# Antibody Fv mutants against a thiamine-binding protein domain-containing protein

An arginine stood on one helix of the site, among glutamates and beside a patch of leucines and alanines shared with a second helix. This surface belonged to the target, a thiamine-binding protein domain-containing protein, and the binder was an antibody Fv. All structures and binding outcomes here were computed predictions, and none was measured.

Target sequence: MLASFTILPFGVGEELKEHVAAVVALVADSGMDYRLGAMQTTIEGEQAEVMALIMRCHELMMERAPRVLTSITMDDRRGATGRLRGKVSDVEDVLLRGLEHE

Starting Fv: VH: QVQLVQSGAEVKKPGSSVKVSCKASGGTSKYATINWVRQAPGQGLEWMGGIKLQNGATNYAQKFQGRVTITADKSTSTAYMELSSLRSEDTAVYYCARSNILKLPGDKDVDVWGQGTTVTVSS VL: QSVLTQPPSASGTPGQRVTISCSGSSSKVDDPFANWYQQLPGTAPKLLIYDNNKRASGVPDRFSGSKSGTSASLAISGLQSEDEADYYCAAKDFIGSRWVFGGGIKLTVL

In silico complex, binder last:
Amino acid sequence: MLASFTILPFGVGEELKEHVAAVVALVADSGMDYRLGAMQTTIEGEQAEVMALIMRCHELMMERAPRVLTSITMDDRRGATGRLRGKVSDVEDVLLRGLEHE
Amino acid sequence: QVQLVQSGAEVKKPGSSVKVSCKASGGTSKYATINWVRQAPGQGLEWMGGIKLQNGATNYAQKFQGRVTITADKSTSTAYMELSSLRSEDTAVYYCARSNILKLPGDKDVDVWGQGTTVTVSS
Amino acid sequence: QSVLTQPPSASGTPGQRVTISCSGSSSKVDDPFANWYQQLPGTAPKLLIYDNNKRASGVPDRFSGSKSGTSASLAISGLQSEDEADYYCAAKDFIGSRWVFGGGIKLTVL
């Protein structure tokens, strides 16, 4: 399953960056394949594990904020894996190899 | 259900190395971490390091950096902790513990500990 | 770095309610979830409470956990003589991907 999600806390004032950093750290520590986007975080894994990670992130934010709005988009294709490859990774590879004319 | 079975007790001389095994039996999550925790006689629990089973990524406590190596063999469901340059103060019970950051619906085991391996360092 | 502080000992009498505390120092990115472990003499630690307030499988409901801010608490109601053990709180520091244990608290049942 490929899923993208956003977690928006309300009532947290000026410490928003620290709360978002906590969620990002949790996703990174999970070991699940992920990408950080400008507007959302995308993860890929087995359906139950993807949903458990998103719910864990929501619960983490609920410990930090009185109100949390979480939005989820799921793209699930039976038997498919390795779909998380994106243009961001390809661009990073080109920048690192730019002198090699790749 | 998951059980962690560790290798038997060891007696070592100062300056030598020890390698303790931790075999998981039963089902295991690929997102689990195997942690190594030691306890010297009469002392508390001390985290040494861990390995993520998904990708083999390791993290070590600063106190043990350079002396500890944690590895895993996915084909045998076994993790290893090797501690080098042993001293008498390394005499302890060494535990492995599997932890899941993700608790799936129907999971009964959030956290599982091995029975412990006594390592004695004496001249 | 995160540090978990526990008093070195606590005591109670059978039938009482005892509360055991665990205080953490803040970092910029803290895991807000605390676990509690019981260690009986000569045995491996056993998970009692995970994610601040959830009981592990097989743990009696007289064990309960709570957290407020950076302070976690384990409460034991209806204290029994077999509850005499060492109790550890633990948390994960996500920035360092490391586990942090409290120093442990020895509970004596008088």
């Amino acid at each position: 399953m490929l899923a993208s999600f956003t977690i928006l806390p309300f009532g947290v004032g000026e410490e928003l960056k620290e709360h978002v950093a906590a969620v990002v750290a949790l996703v990174a520590d999970s070991g699940m394949d992920y990408r950080l986007g400008a507007m959302q975080t995308t993860i890929e894994g087995e359906q139950a594990e993807v949903m458990a990670l998103i719910m864990r992130c929501h619960e983490l934010m609920m410990e930090r904020a009185p109100r949390v709005l979480t939005s989820i988009t799921m793209d699930d294709r039976r038997g498919a894996t390795g779909r998380l490859r994106g243009k961001v990774s390809d661009v990073e590879d080109v920048l690192l190899r730019g002198l090699e004319h790749e | 259900q998951v059980q962690l079975v560790q290798s038997g007790a060891e007696v070592k001389k100062p300056g030598s190395s020890v390698k303790v095994s931790c075999k998981a039996s039963g089902g295991t999550s690929k997102y689990a971490t195997i942690n190594w925790v030691r306890q010297a006689p009469g002392q508390g629990l001390e985290w040494m390091g861990g390995i993520k089973l998904q990708n083999g990524a390791t993290n070590y406590a600063q106190k043990f950096q350079g002396r500890v190596t944690i590895t895993a063999d996915k084909s045998t469901s076994t993790a290893y902790m090797e501690l080098s340059s042993l001293r008498s103060e390394d005499t302890a019970v060494y535990y492995c513990a599997r932890s899941n950051i993700l608790k799936l619906p129907g999971d009964k085991d959030v956290d599982v500990w091995g029975q412990g391996t006594t390592v004695t360092v004496s001249s | 770095q995160s540090v978990l502080t526990q008093p070195p000992s606590a005591s109670g009498t059978p039938g009482q309610r005892v509360t055991i505390s665990c205080s953490g120092s803040s970092s910029k990115v803290d895991d807000p979830f605390a676990n509690w472990y019981q260690q009986l003499p000569g045995t491996a630690p056993k998970l009692l409470i995970y994610d601040n307030n959830k009981r592990a499988s097989g743990v009696p409901d007289r064990f309960s956990g709570s957290k407020s801010g950076t302070s976690a608490s384990l409460a034991i109601s209806g204290l029994q003589s077999e509850d005499e053990a060492d109790y550890y709180c633990a948390a994960k520091d996500f920035i360092g991907s490391r586990w942090v244990f409290g120093g442990g608290i020895k509970l004596t049942v008088l």

H: and L: mark the binder's heavy and light chains, and residues without a prefix are the target's. Numbering runs sequentially along each chain and follows no antibody scheme. Each mutant was built on and compared with the reference, the best design up to that point.

## H:L102E + L:N52R

H:L102E + L:N52R was flagged as probably far looser than the starting design, which remained the reference. H:L102 in CDR-H3 had rested against E49, A52 and L53, while L:N52 had only grazed E63. The mutant could not be placed reliably. A carboxylate would plausibly suit neither the nonpolar pair nor E49, though the arginine may have contributed.

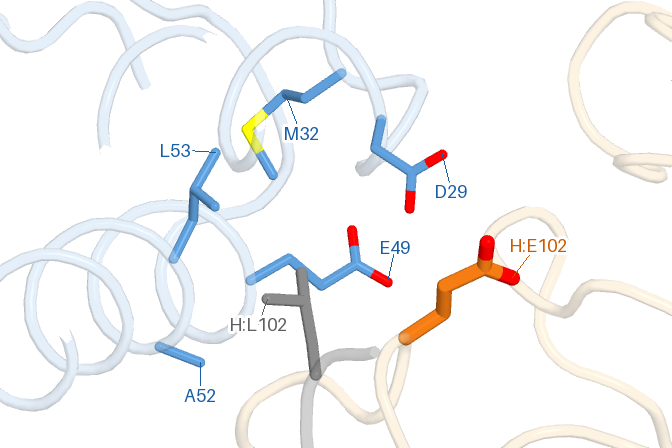
H:L102E overlaid on the reference pose near E49, A52 and L53, with the old side chain gray, the new one orange and target residues blue. Here and below, any dashes link polar atoms that lie close in one sampled model; some don't hold up in repeat predictions, and the text doesn't count them.

## L:D31L + L:F94Y

Predicted affinity for L:D31L + L:F94Y went up, and this mutant became the reference. The CDR-L3 tyrosine kept the phenylalanine's contacts with A25, L26 and D29. L:L31 brushed E63, where the aspartate had made no lasting contact. Nearby, L:D30 traded a backbone hydrogen bond to R64 for a salt bridge, and L:S97 lost its hydrogen bond to D29. Removing a negative charge near an acidic surface may have helped, but neither mutation was isolated.

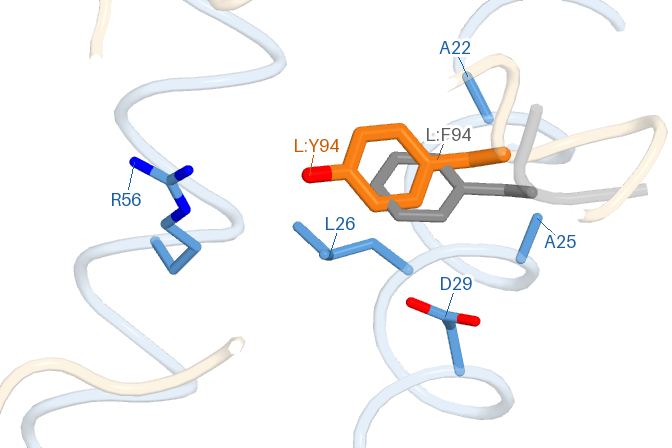
L:F94Y beside A25, L26 and D29.

## L:D51G + L:Y94F

As for L:D51G + L:Y94F, the Fv ended up binding far worse in the prediction, with no dependable pose. L:D51 in CDR-L2 had formed a salt bridge with R56, which glycine cannot make. Phenylalanine at L:94 had already fitted against A25, L26 and D29 in the starting design, making the lost bridge the likelier cause.

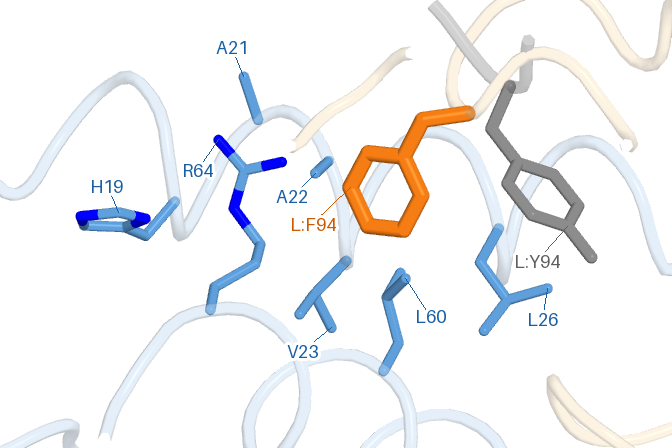
L:Y94F overlaid on the reference pose near A22, L26 and L60.

## L:D51M + L:I95L

The L:D51M + L:I95L mutant probably bound far less strongly, and its placement was uncertain. Methionine offered bulk but no charge to pair with R56, while the leucine reshaped a side chain that had leaned on A21. This again suggested a need for the aspartate, without clearing L:I95L.

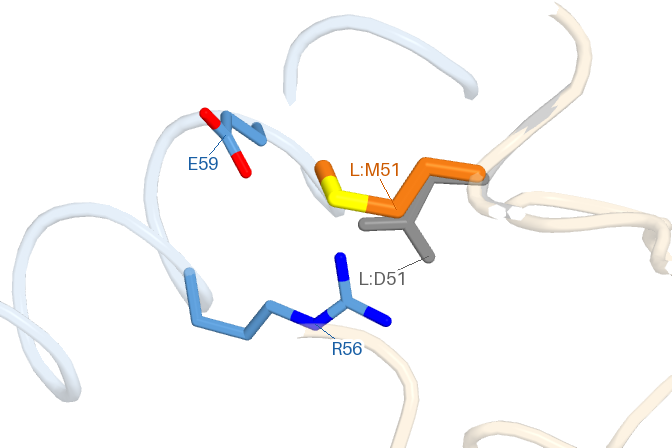
L:D51M overlaid on the reference pose beside R56 and E59.

## H:Q54S + L:F33R

H:Q54S + L:F33R came out as probably much looser than the reference and had no trustworthy pose. H:Q54 had merely skimmed G31, whereas L:F33 in CDR-L1 had lain across R56, E59 and L60. An aromatic ring can cover both a leucine and the aliphatic stems of charged residues. Arginine likely gave up that fit and brought positive charge next to R56.

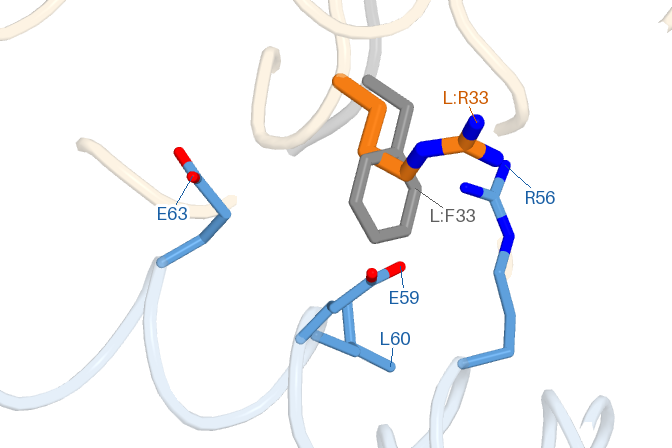
L:F33R overlaid on the reference pose among R56, E59, L60 and E63.

## H:Y31N + L:I95W

Predicted affinity for H:Y31N + L:I95W fell sharply, and no clear binding mode emerged. H:Y31 in CDR-H1 had covered G31, M32 and E49 and hydrogen-bonded to E49, while L:I95 had sat against A21. Asparagine may have been too short for the first role, or tryptophan too bulky for the second.

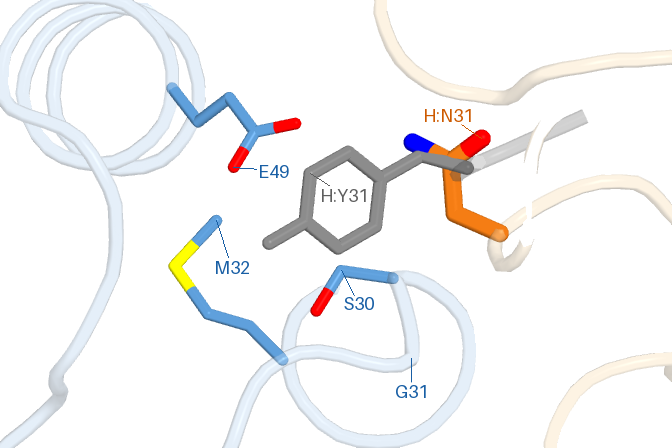
H:Y31N with S30, G31, M32 and E49.

## L:D30G + L:F33Y

With L:D30G + L:F33Y, modelled binding ended up far worse. Glycine lost the salt bridge from L:D30 to R64, and the tyrosine stayed on R56 and L60 but no longer met E59. New hydrogen bonds involving backbone atoms, from H:Q54 to G31 and from H:I101 to R56, did not compensate. The missing charge, a floppier CDR-L1 or the added hydroxyl could each have been responsible.

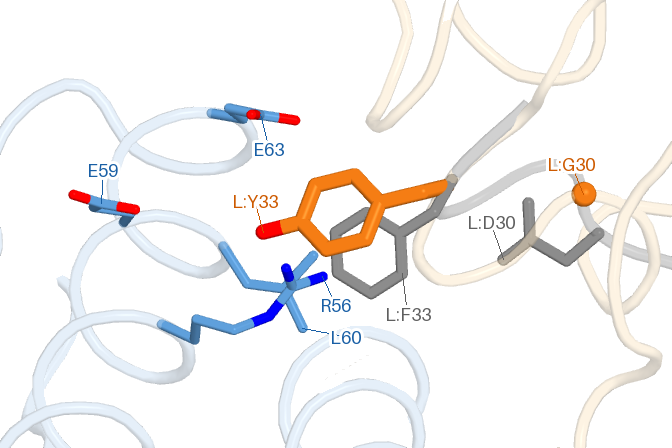
L:D30G + L:F33Y near R56, E59, L60 and E63, with the reference overlaid on the mutant's pose.

## H:I101Q + H:L102M + L:F33N

The H:I101Q + H:L102M + L:F33N mutant probably bound much more weakly, and its position was unresolved. H:I101 had contacted D29 and S30, H:L102 had met E49 and L53, and L:F33 had spanned R56, E59 and L60. Swapping isoleucine and phenylalanine for amides presumably removed too much nonpolar surface. The milder methionine change could not be judged separately.

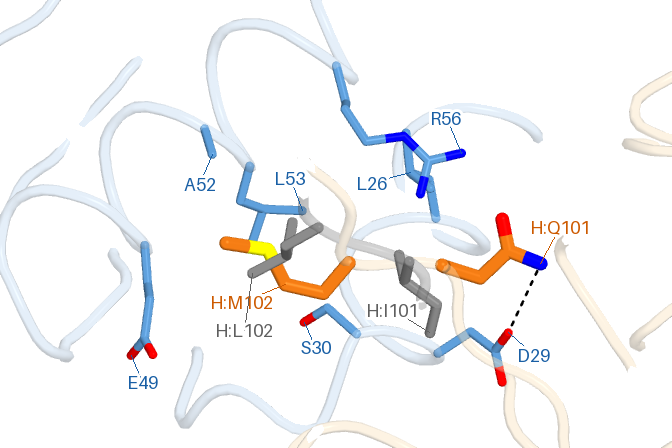
H:I101Q + H:L102M near D29, S30, E49 and L53.

## L:F33L + L:D51E

L:F33L + L:D51E was flagged as probably looser than the reference. The Fv adopted a different pose, in which the leucine met A22, A25, L26 and L60, leaving the ring's former partners R56 and E59. The glutamate still bridged to R56 but lay close to the like-charged E63. Retaining hydrophobicity and charge may explain why the loss was smaller than in earlier mutants at these positions.

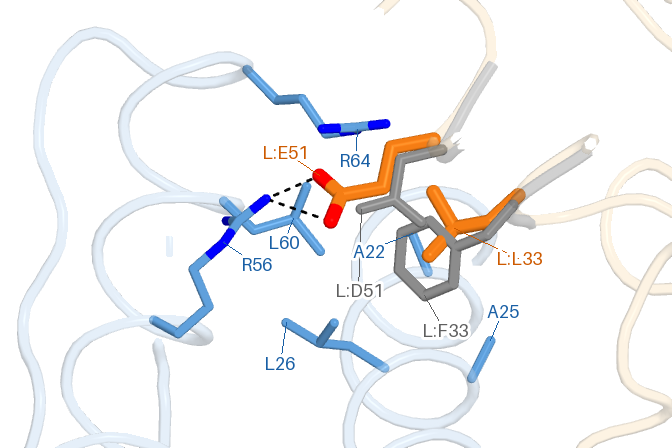
L:F33L + L:D51E near A22, L26, R56 and L60, with the reference overlaid on the mutant's pose.

## H:K52L + L:S27K + L:P32W

Predicted affinity for H:K52L + L:S27K + L:P32W rose, and all three mutations passed into the new reference. The contacts did not explain the gain. H:K52 gave up a salt bridge with D29, leaving a leucine that only grazed D29, S30 and G31. L:P32 had rested on L60 and E63, whereas the tryptophan just reached R64. Neither residue at L:27 held a contact, although L:Y94 gained one with A22.

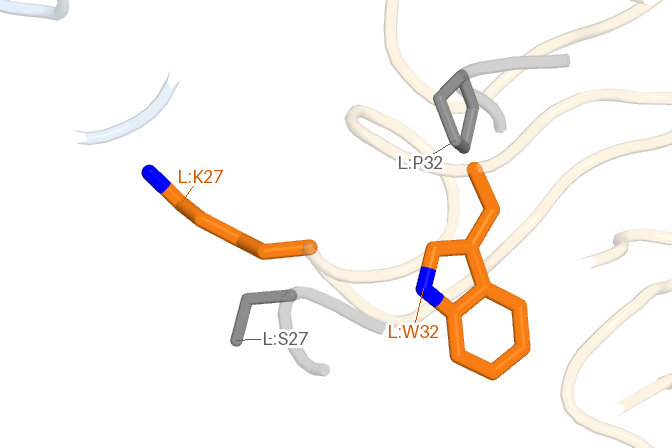
L:S27K + L:P32W with the reference overlaid on the mutant's pose and no target residue near enough to draw.

## H:L52W + L:D30G

As for H:L52W + L:D30G, computed binding ended up far worse. The tryptophan settled on S30 and G31 more fully than the leucine had, but glycine removed the light touch of L:D30 on R64, and L:Y94 left A22. Since L:D30G had accompanied a large loss before, the aspartate may have supported the shape of CDR-L1 beyond any direct contact.

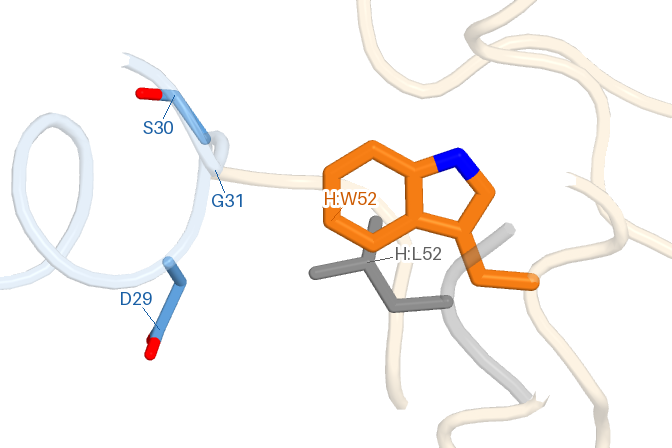
H:L52W beside D29, S30 and G31.

## H:L104I + L:F33Y + L:K54Q

The H:L104I + L:F33Y + L:K54Q mutant probably bound far less strongly and found no convincing pose. H:L104 had lain against A48 and E49, L:F33 had covered R56, L60 and E63, and L:K54 had brushed E59. The recurrence of L:F33Y in a steep loss suggested little tolerance for a hydroxyl there, though the other mutations remained suspects.

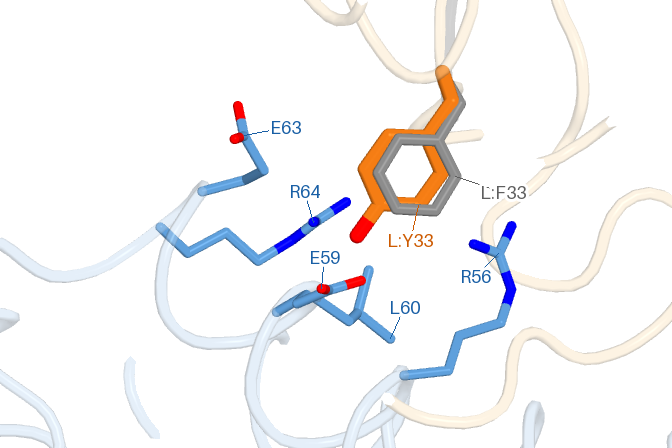
L:F33Y overlaid on the reference pose near R56, E59, L60 and E63.

## L:F33R + L:N52F + L:Y94F

L:F33R + L:N52F + L:Y94F registered as probably far looser than the reference. In a shifted pose, the arginine still touched L60 but sat near R56 and R64, where repulsion was likely. L:N52F removed a hydrogen bond to E63, and the ring at L:94 moved from A22, L26 and L60 to E18 and A21. A new salt bridge between L:K54 and E63 did not offset these changes.

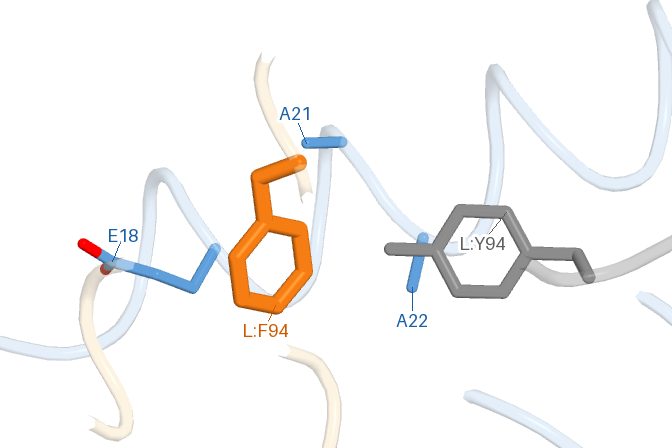
L:Y94F near E18, A21 and A22, with the reference overlaid on the mutant's pose.

## H:A57K + L:K27S

Predicted affinity for H:A57K + L:K27S went up, making it the reference. H:A57 in CDR-H2 had made no stable contact, but the longer lysine formed a salt bridge with D29, the former partner of H:K52. H:Q54 also gained a hydrogen bond to the S30 backbone. L:27 returned to serine and still held no contact, so the new bridge was the more plausible source of the gain.

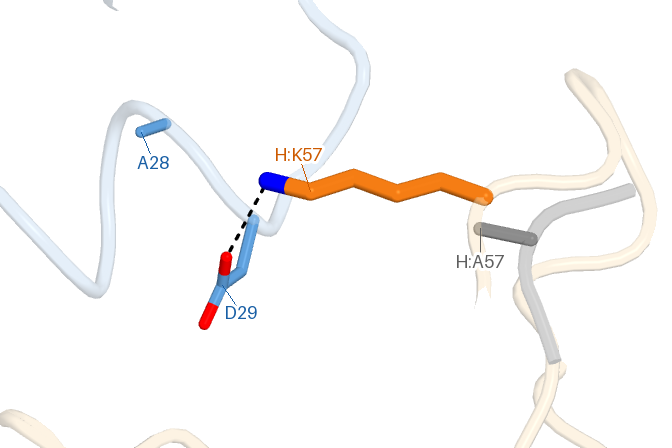
H:A57K beside A28 and D29.

## H:K57D + L:L31K

With H:K57D + L:L31K, the Fv was predicted to bind far worse. Reversing the charge at H:57 removed the bridge to D29. L:K31 paired with E18, whereas the leucine had skimmed R64. The pose shifted, breaking the bonds from H:K30 and H:Y31 to E49 and placing L:K54 in a bridge with E59 but close to R56. The new ion pairs apparently could not replace the heavy chain's hold.

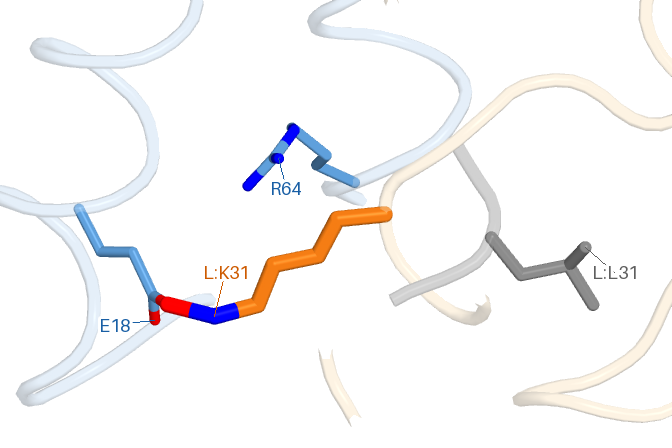
L:L31K with E18 and R64.

## H:Q54K + L:W32P

The H:Q54K + L:W32P mutant probably bound about as strongly as the reference, which was retained. The lysine stayed against G31 and hydrogen-bonded to its backbone, where glutamine had bonded to that of S30. In this reference L:W32 had spread over H19, A22, L60, E63 and R64, and proline kept only L60 and E63. Either the wider footprint added little or the lysine made up for it.

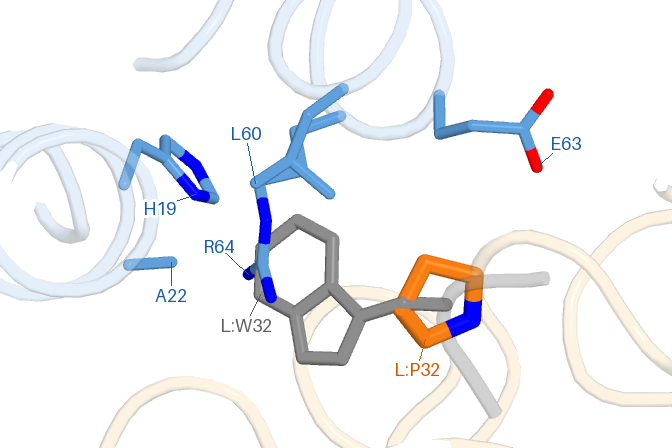
L:W32P among H19, A22, L60, E63 and R64.

## L:W32P + L:Y94F

L:W32P + L:Y94F was flagged as probably far looser than the reference. Proline again kept only L60 and E63, while phenylalanine held L26 and L60 but lost A22. The hydrogen bonds from H:Y31 to E49 and from H:Q54 to S30 also disappeared. Because L:W32P had been tolerated alongside H:Q54K, suspicion fell on L:Y94F, or on both positions leaving A22 together.

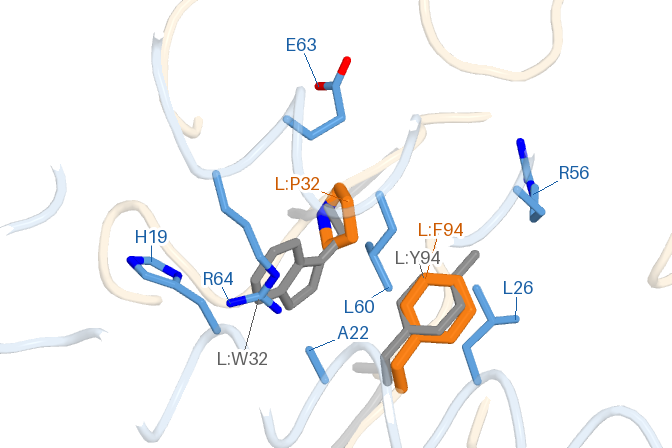
L:W32P + L:Y94F near A22, L26, L60 and E63.

## The resulting design and the target's preferences

The best design was the reference established by H:A57K + L:K27S. It differed from the start by H:K52L + H:A57K + L:D31L + L:P32W + L:F94Y and was predicted to bind far better, with a confidently modelled interface.

Final Fv: VH: QVQLVQSGAEVKKPGSSVKVSCKASGGTSKYATINWVRQAPGQGLEWMGGILLQNGKTNYAQKFQGRVTITADKSTSTAYMELSSLRSEDTAVYYCARSNILKLPGDKDVDVWGQGTTVTVSS VL: QSVLTQPPSASGTPGQRVTISCSGSSSKVDLWFANWYQQLPGTAPKLLIYDNNKRASGVPDRFSGSKSGTSASLAISGLQSEDEADYYCAAKDYIGSRWVFGGGIKLTVL

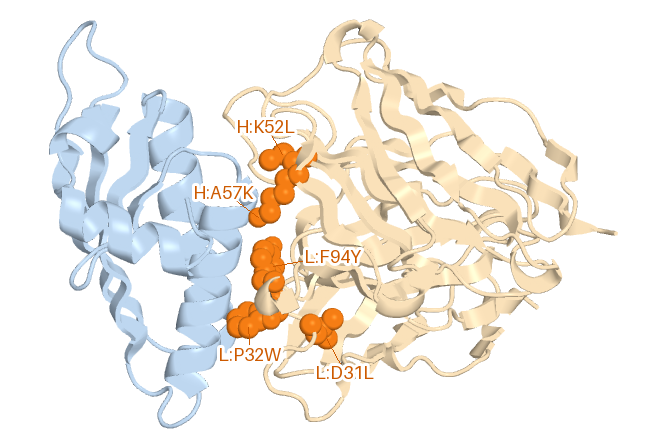
The whole final complex, with the target pale blue, the binder pale orange and side chains that differ from the start as orange spheres.

The predictions favored aromatic light-chain residues over the nonpolar patch: phenylalanine at L:33 across R56 and L60, and tyrosine at L:94 on A22, L26 and L60. Tryptophan at L:32 extended this cover, though proline could serve in one setting. Aliphatic residues flanked the rings, with L:I95 near A21, H:I101 near S30 and H:L102 on A52 and L53.

Around that core, the favored designs matched the target's polar groups. They placed aspartate at L:51 against R56, lysine at H:57 against D29, L:N52 against E63, and H:K30 and H:Y31 against E49.

The predictions disfavored replacing L:F33, even with tyrosine or leucine, and removing the charge at L:51. They also ran against glycine at L:30, a return to phenylalanine at L:94, and acidic residues at H:57 or H:102, near the target's own carboxylates. Every mutant combined mutations, so these preferences for single positions remained inferences.